Minibinder design against a Burkholderiales lysozyme

A helical tryptophan, set among proline, methionine and leucine side chains, marks the site considered here on a lysozyme from Burkholderiales. The binder is a 94-residue minibinder that faces it with a beta sheet. All structures and outcomes here come from computation, and none has been measured.

Target sequence: MKAALELLVSLIMRFEGCRLKAYRDVRGIWTIGWGETAGVKEGMVWTQAQADAVLRMRVSQFLLGVYKRAPMLWLEPPERAAACGSLAYNIGLGAFNASTVKRKTNSGEWELAANAFLLWNKSGGRVVNGLTLRRRRERGFYLSAGG

Starting binder: MTEEKLKELMELLANSDLEKNPEEIASAFSGEPVERASYRVSGDSSTFRFHFRTKDGSKVLKFTRNSKSARLQIVKVSEDGELVKREEFELERR

Backbone model:
């Protein structure tokens, strides 16, 4: 889990940008730090240290949530777990659990699982170019270890 | 897992048509209904994977072989997704 955790932290820092003052994301949801939404309200302000600490706590929780739902990942390269974690961080563990990504990961169908990342490119019912690009990068990371 | 149990598993897998019925073979070995099983070949290497639920989590197995060796990896995973136990065995092939 340590290697997958560090990879996932790096992915989130690449995709989420860090904002120390609360803002609305493309979905209209109050967001702060490295993409945290839990309990975030207008006017909230964090330090960099708070943002980083919350990120590491959340990444660990999401990664365990991924392993709970896709335990086969414990025997796969850490890049696959990290890619699933990055997806779950963005769409939620509930959506991940219902996803073709989770199902195909659990059946060892890596290429089909990776392609299913591309389905998760909408916000508010509309395709968002930034999500499409993120899904493509996550897909590439998922496949980067082979297998 | 003991070396004796590892040899038993390897003989079962060597004598089984893993391409045809991976879930059926996994269930016969585990004695449990298997949630997922797969068999894949890549070059000289083949990999058989399965996992099944236990009363307190799940177990995942990965058996990889090529012309030189066979390797068995087993993990026990808790209900919360944590790695509880990892075992690995490797044998040279002849």

The starting binder covers target P71, M72, W74 and L75, with salt bridges from its R49 and K62 to target E76 and from its R40 to target E111. Substitutions are always in the binder, and each mutant is built on and compared with the incumbent, the best design so far.

With R49K in place, the target is predicted to be engaged far worse than by the starting design. Binder R49, on strand 2, lies against target M72 and W110 while pairing with E76; the mutant has no reliable binding pose. Lysine keeps the charge, so arginine's reach and flat guanidinium group probably matter too.

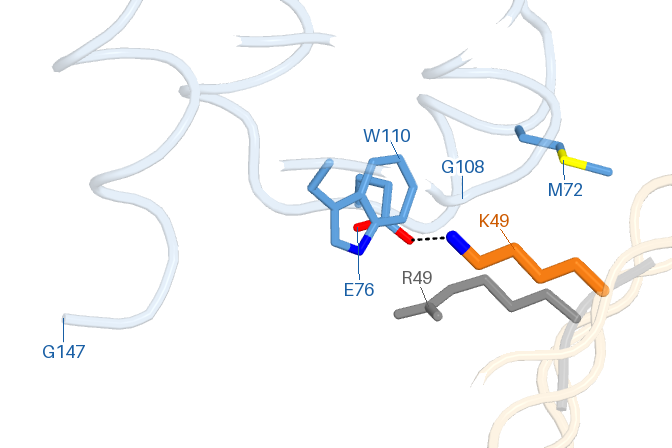
R49K near target M72, E76 and W110, with the old side chain gray, the new one orange and target residues blue. Throughout, dashed lines are the polar contacts of just the one model drawn; the text follows the consensus of the predictions, so the two can differ.

For modelled binding, R40K/H51N/E79L is very harmful, and the mutant is discarded. Originally, R40 on strand 1 pairs with target E111, H51 on strand 2 rests on target P71 and M72, and loop residue E79 grazes target K68. No dependable pose remains. A small polar asparagine may cover the hydrophobic patch poorly, but the substitutions cannot be separated.

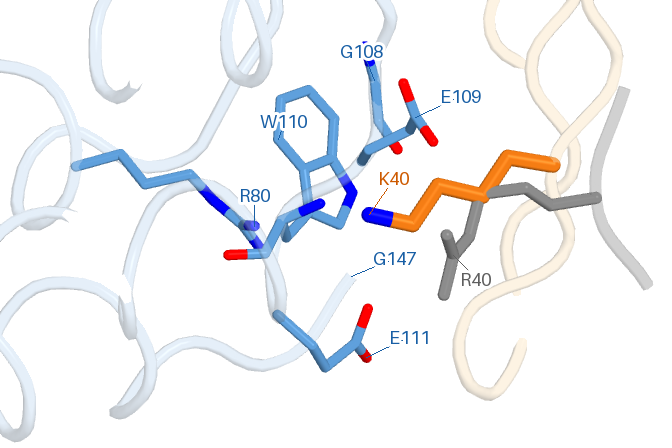
R40K near target E109, W110 and E111, with the mutant laid onto the earlier pose.

F50L/V60A is expected to leave affinity about intact and is not kept. Position 50 on strand 2 only brushes target M72 with either side chain. On strand 3, alanine at 60 keeps target M72 but gives up P71 and L75. New contacts from binder S38, R49 and V75 to target S107, G108 and W74, respectively, may compensate.

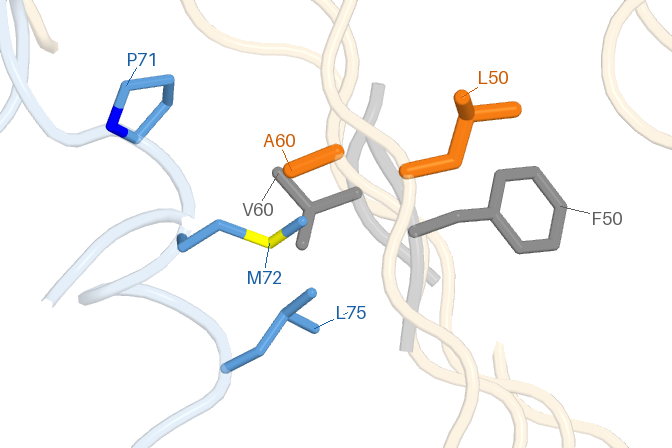
V60A and F50L with target P71, M72 and L75.

If the binder takes on V60A/D80E, its predicted engagement is enhanced, and this mutant becomes the incumbent. A60 again keeps only target M72, while the longer loop residue E80 skims target G65 as well as L64 and K68. Binder H51 takes over from R36 at target N106, and binder V75 reaches target W74. A smaller residue at 60 may let the sheet settle differently, but V60A gave no net gain alongside F50L, so credit stays with the pair.

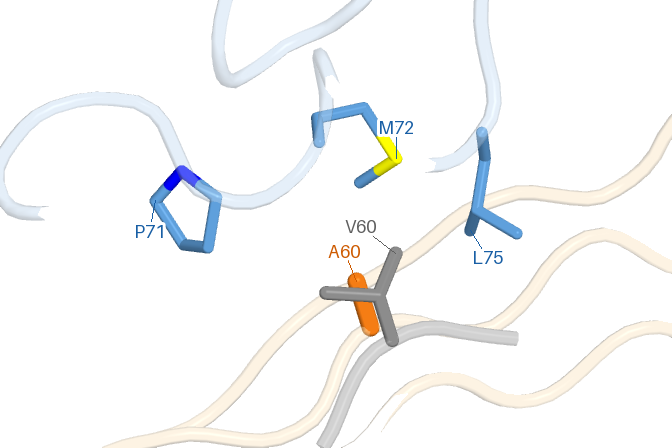
V60A with target P71, M72 and L75.

With V75I/G81M/L83V in place, modelled engagement is far worse than the incumbent's. All three original residues meet target W74: V75 on strand 4 and L83 in a loop pack against it, and G81 forms a backbone hydrogen bond. The mutant cannot be placed with confidence. Crowding the tryptophan or losing glycine's backbone freedom could explain this.

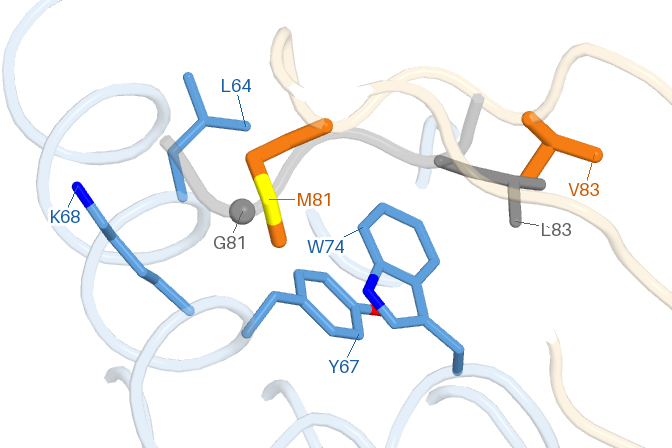
G81M and L83V with target L64, Y67, K68 and W74.

For predicted binding, R36V/F50L/H51I is beneficial, and all three are carried forward. V36 on strand 1 contacts target N106 and S107, where arginine reached only S107. I51 keeps histidine's partners, target P71, M72 and N106, and L50 remains marginal. Binder S38, R49 and A60 gain target S107, G108 and P71, respectively, while binder S58 leaves P71. Valine and isoleucine favor strands, and isoleucine suits a nonpolar patch, though no single substitution is isolated.

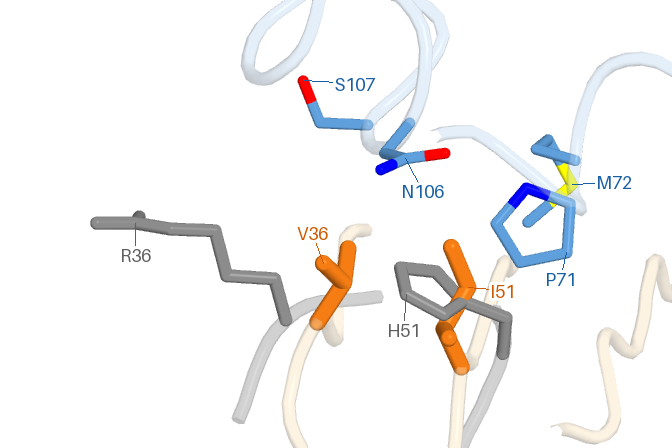
H51I and R36V with target P71, M72, N106 and S107.

L61V is expected to raise affinity and joins the incumbent. Either side chain at this strand 3 position has only glancing contact with target M72 and L75. The gains lie nearby, as binder S58 returns to target P71 and binder Q73 to target L75. The effect is probably indirect, through the shape of the sheet.

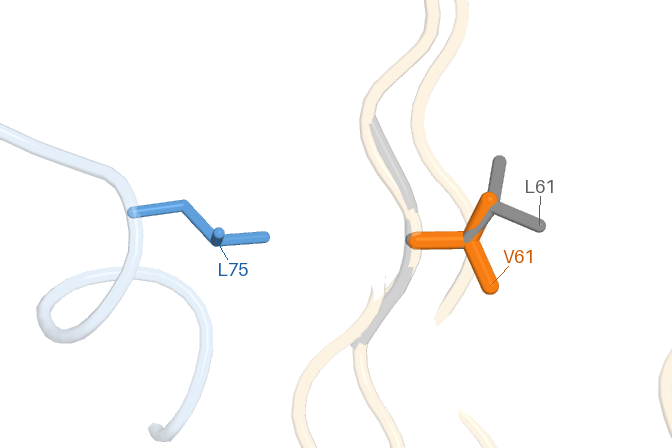
L61V with target L75.

If the binder takes on E79A/E80D, engagement is predicted to be preserved, and the incumbent stays. These loop residues merely skirt target K68, and for position 80 also L64 and G65, both before and after. The charge at 79 appears to contribute little.

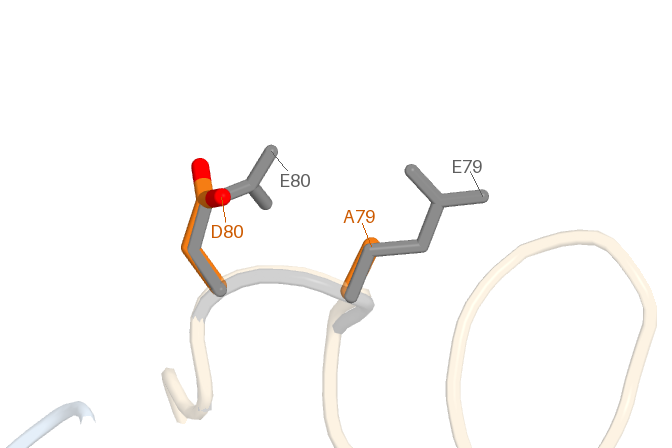
E80D and E79A, with no target residue close enough to be drawn.

With L83M in place, the target is engaged about as well as by the incumbent in the prediction, so leucine stays. Both side chains rest on target W74, suggesting that a flexible hydrophobic residue of similar size can do the job.

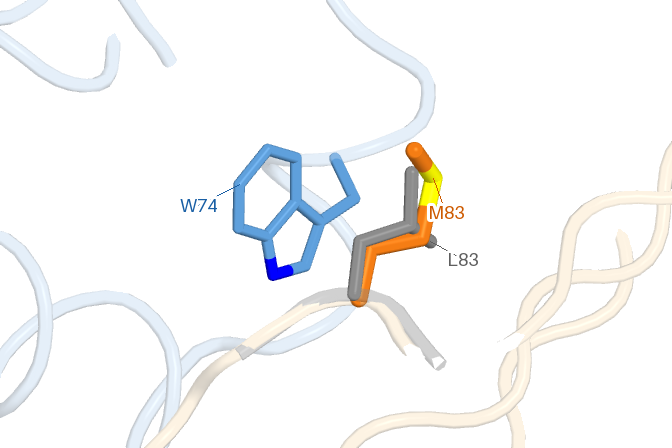
L83M with target W74.

For computed binding, R53M is very harmful. R53 on strand 2 hydrogen-bonds to the backbone of target K68 and R69 and lies against P71. Methionine keeps P71 and adds N106, but cannot donate those bonds. Binder V36 also loses target N106 and S107, and binder S38 loses its bond to the S107 backbone. The arginine seems to anchor the pose, despite the like charge of nearby target K102.

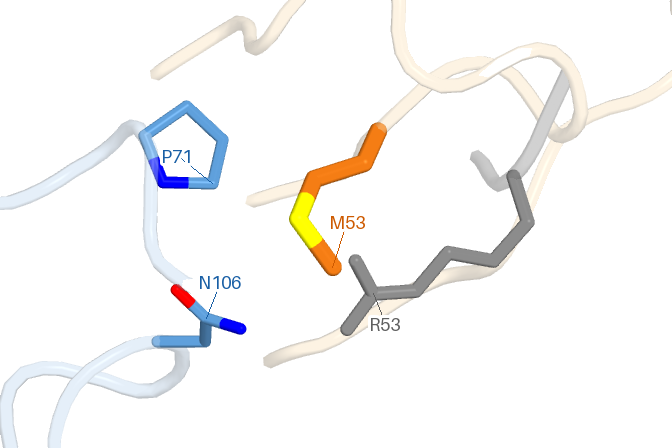
R53M with target P71 and N106, with the old binder laid onto the new pose.

E80D is expected to leave affinity intact and is not adopted. The faint contacts with target L64, G65 and K68 persist. As this reverses D80E, the longer side chain appears dispensable in the present design.

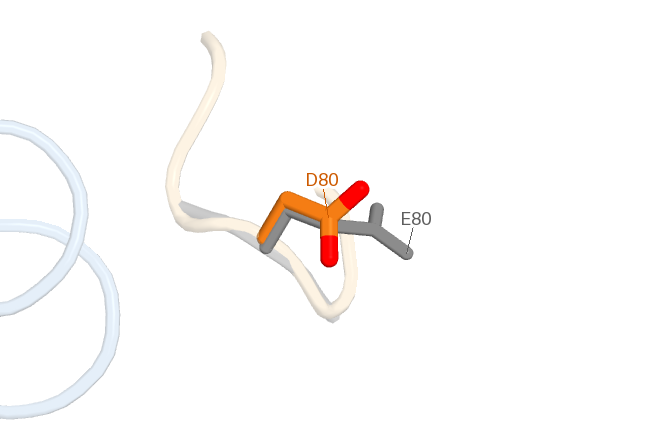
E80D, with no target residue near enough to be shown.

If the binder takes on R40K, modelled engagement is preserved, and arginine is retained. By now R40 packs and pairs with target E109, whereas lysine only grazes target G108, E109 and W110. This salt bridge seems optional here.

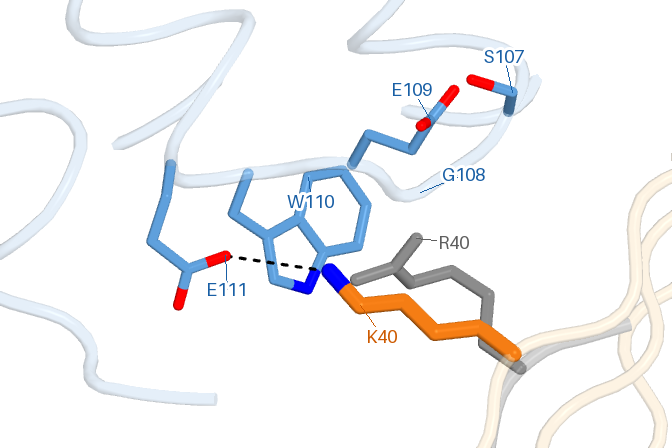
R40K beside target G108, E109, W110 and E111.

With L50Q in place, predicted engagement is far worse than the incumbent's. Leucine hardly meets target M72, and glutamine makes no consistent contact. Strand 1 shifts, however: binder V36 loses target N106 and S107, binder S38 loses its backbone bond to S107, and binder A37 and Y39 meet target S107 and G108. Position 50 probably faces the binder's core, where phenylalanine or leucine fits but a polar amide disturbs the sheet.

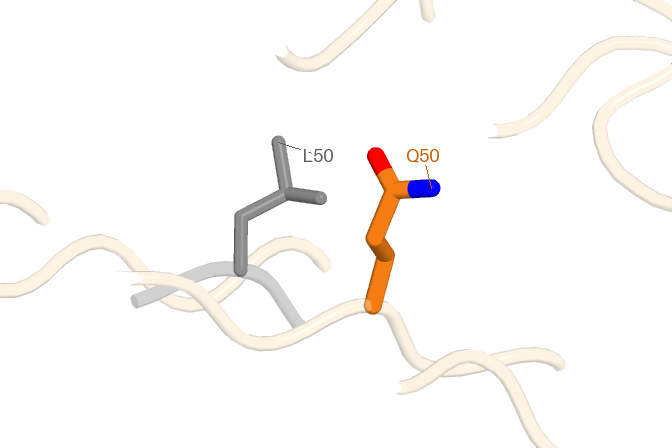
L50Q, with the old binder laid onto the new pose and no target residue close enough to be drawn.

For predicted binding, R49L/E79D is harmful. Leucine keeps target M72 but loses G108, W110 and the E76 salt bridge, and binder K62 loses its bond to the target L75 backbone. D79 stays as peripheral to target K68 as glutamate was, making position 49 the likelier cause.

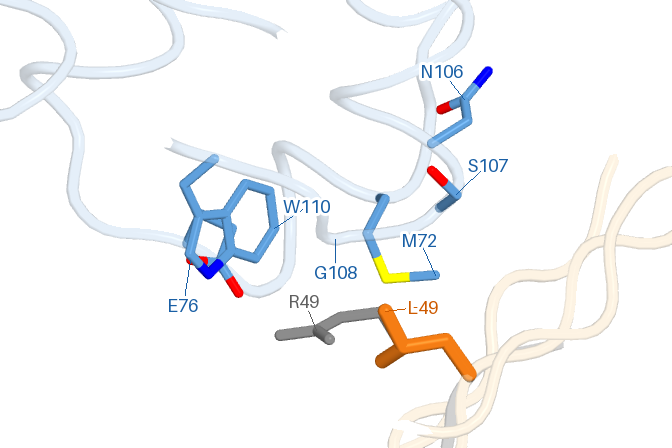
R49L with target M72, E76, G108 and W110.

K62W/G81W/R86F is expected to lower affinity sharply. In the incumbent, K62 on strand 3 bonds to the target L75 backbone and pairs with E76, while G81 and strand 5 residue R86 hydrogen-bond to target W74. The mutant yields no trustworthy pose. Aromatic bulk and lost polar contacts may both contribute.

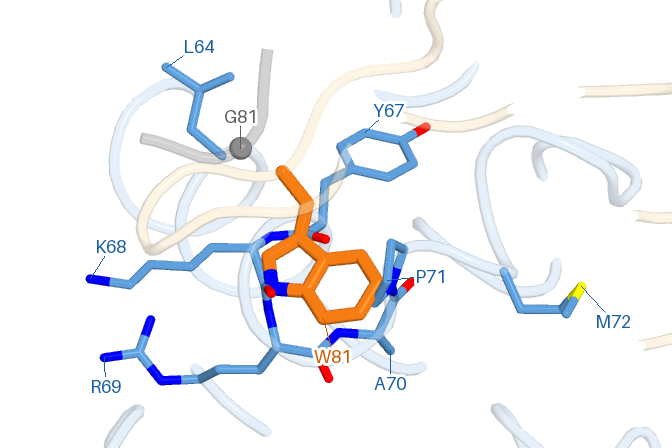
G81W near target L64, Y67, K68 and P71, with the mutant laid onto the earlier pose.

If the binder takes on R86K, engagement is predicted to hold, and the incumbent is unchanged. Lysine gives up the hydrogen bond to the target W74 backbone and only brushes W74 and L75, so that bond appears expendable.

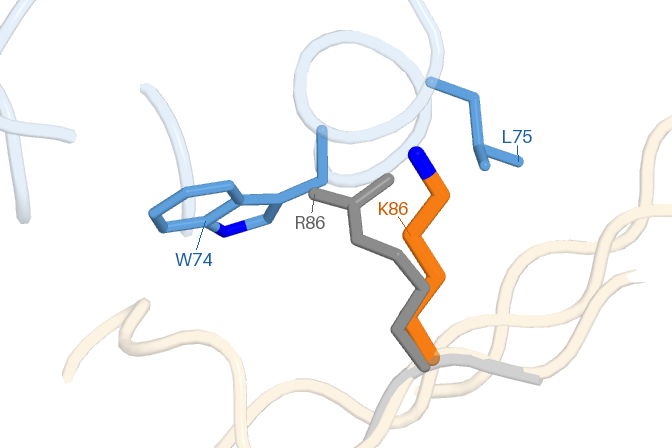
R86K with target W74 and L75.

With R49F/E82D in place, modelled engagement is worse than the incumbent's. Phenylalanine keeps target M72, G108 and W110 and adds S107, but cannot pair with E76. Loop position 82 still rests on target L64. Binder K62 loses its bond to the target L75 backbone, and binder S58 and Q73 slip off target P71 and L75. Packing at 49 seemingly cannot replace the charge, although E82D may share the blame.

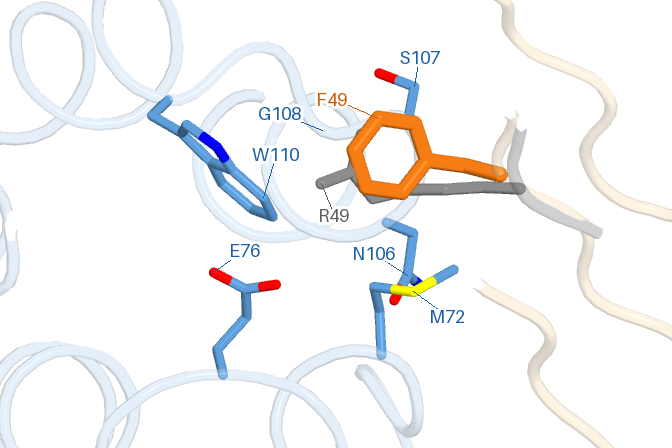
R49F with target M72, E76, S107, G108 and W110.

For computed binding, R53K/V75A/E82R is harmful. K53 holds no lasting contact, forfeiting the bonds to the backbone of target K68 and R69. A75 keeps target L75 but no longer reaches W74, R82 stays on target L64, and binder S58 leaves target P71. The losses at 53 and 75 are both plausible causes.

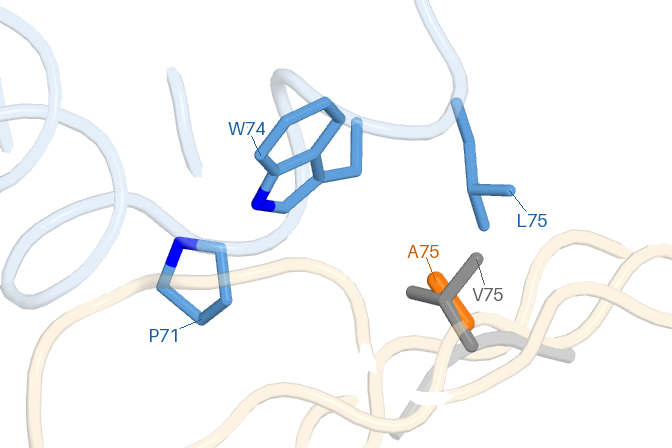
V75A with target P71, W74 and L75.

The best design overall carries R36V/F50L/H51I/V60A/L61V/D80E. It is predicted to bind far better than the start, with a confidently modelled interface.

Final binder: MTEEKLKELMELLANSDLEKNPEEIASAFSGEPVEVASYRVSGDSSTFRLIFRTKDGSKAVKFTRNSKSARLQIVKVSEEGELVKREEFELERR

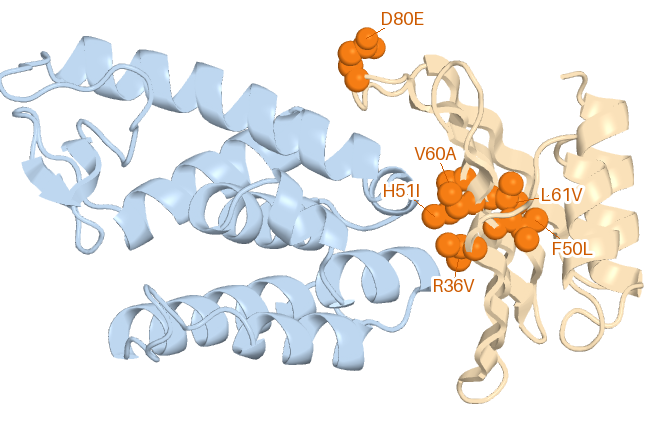
The final complex, with the target pale blue, the binder pale orange and side chains that differ from the start as orange spheres.

The predictions favor compact hydrophobic cover for target P71, M72, W74 and L75, supplied by binder I51, A60, V75, V77 and leucine or methionine at 83. Around it they favor arginine at 49, to combine packing on target M72 and W110 with a salt bridge to E76, and arginine at 53, to bond with the backbone of target K68 and R69. Binder V36 and S38 hold the edge at target N106 and S107, while a hydrophobic residue at 50 and valine at 61 appear to support the sheet. Binder K62 and G81 are best kept, though each was changed only alongside other residues. Positions 40, 79, 80 and 86 tolerate the modest changes tried on the improved binder. The changes to avoid are replacing R49 or R53, even with lysine, making position 50 polar, and probably adding bulk beside target W74.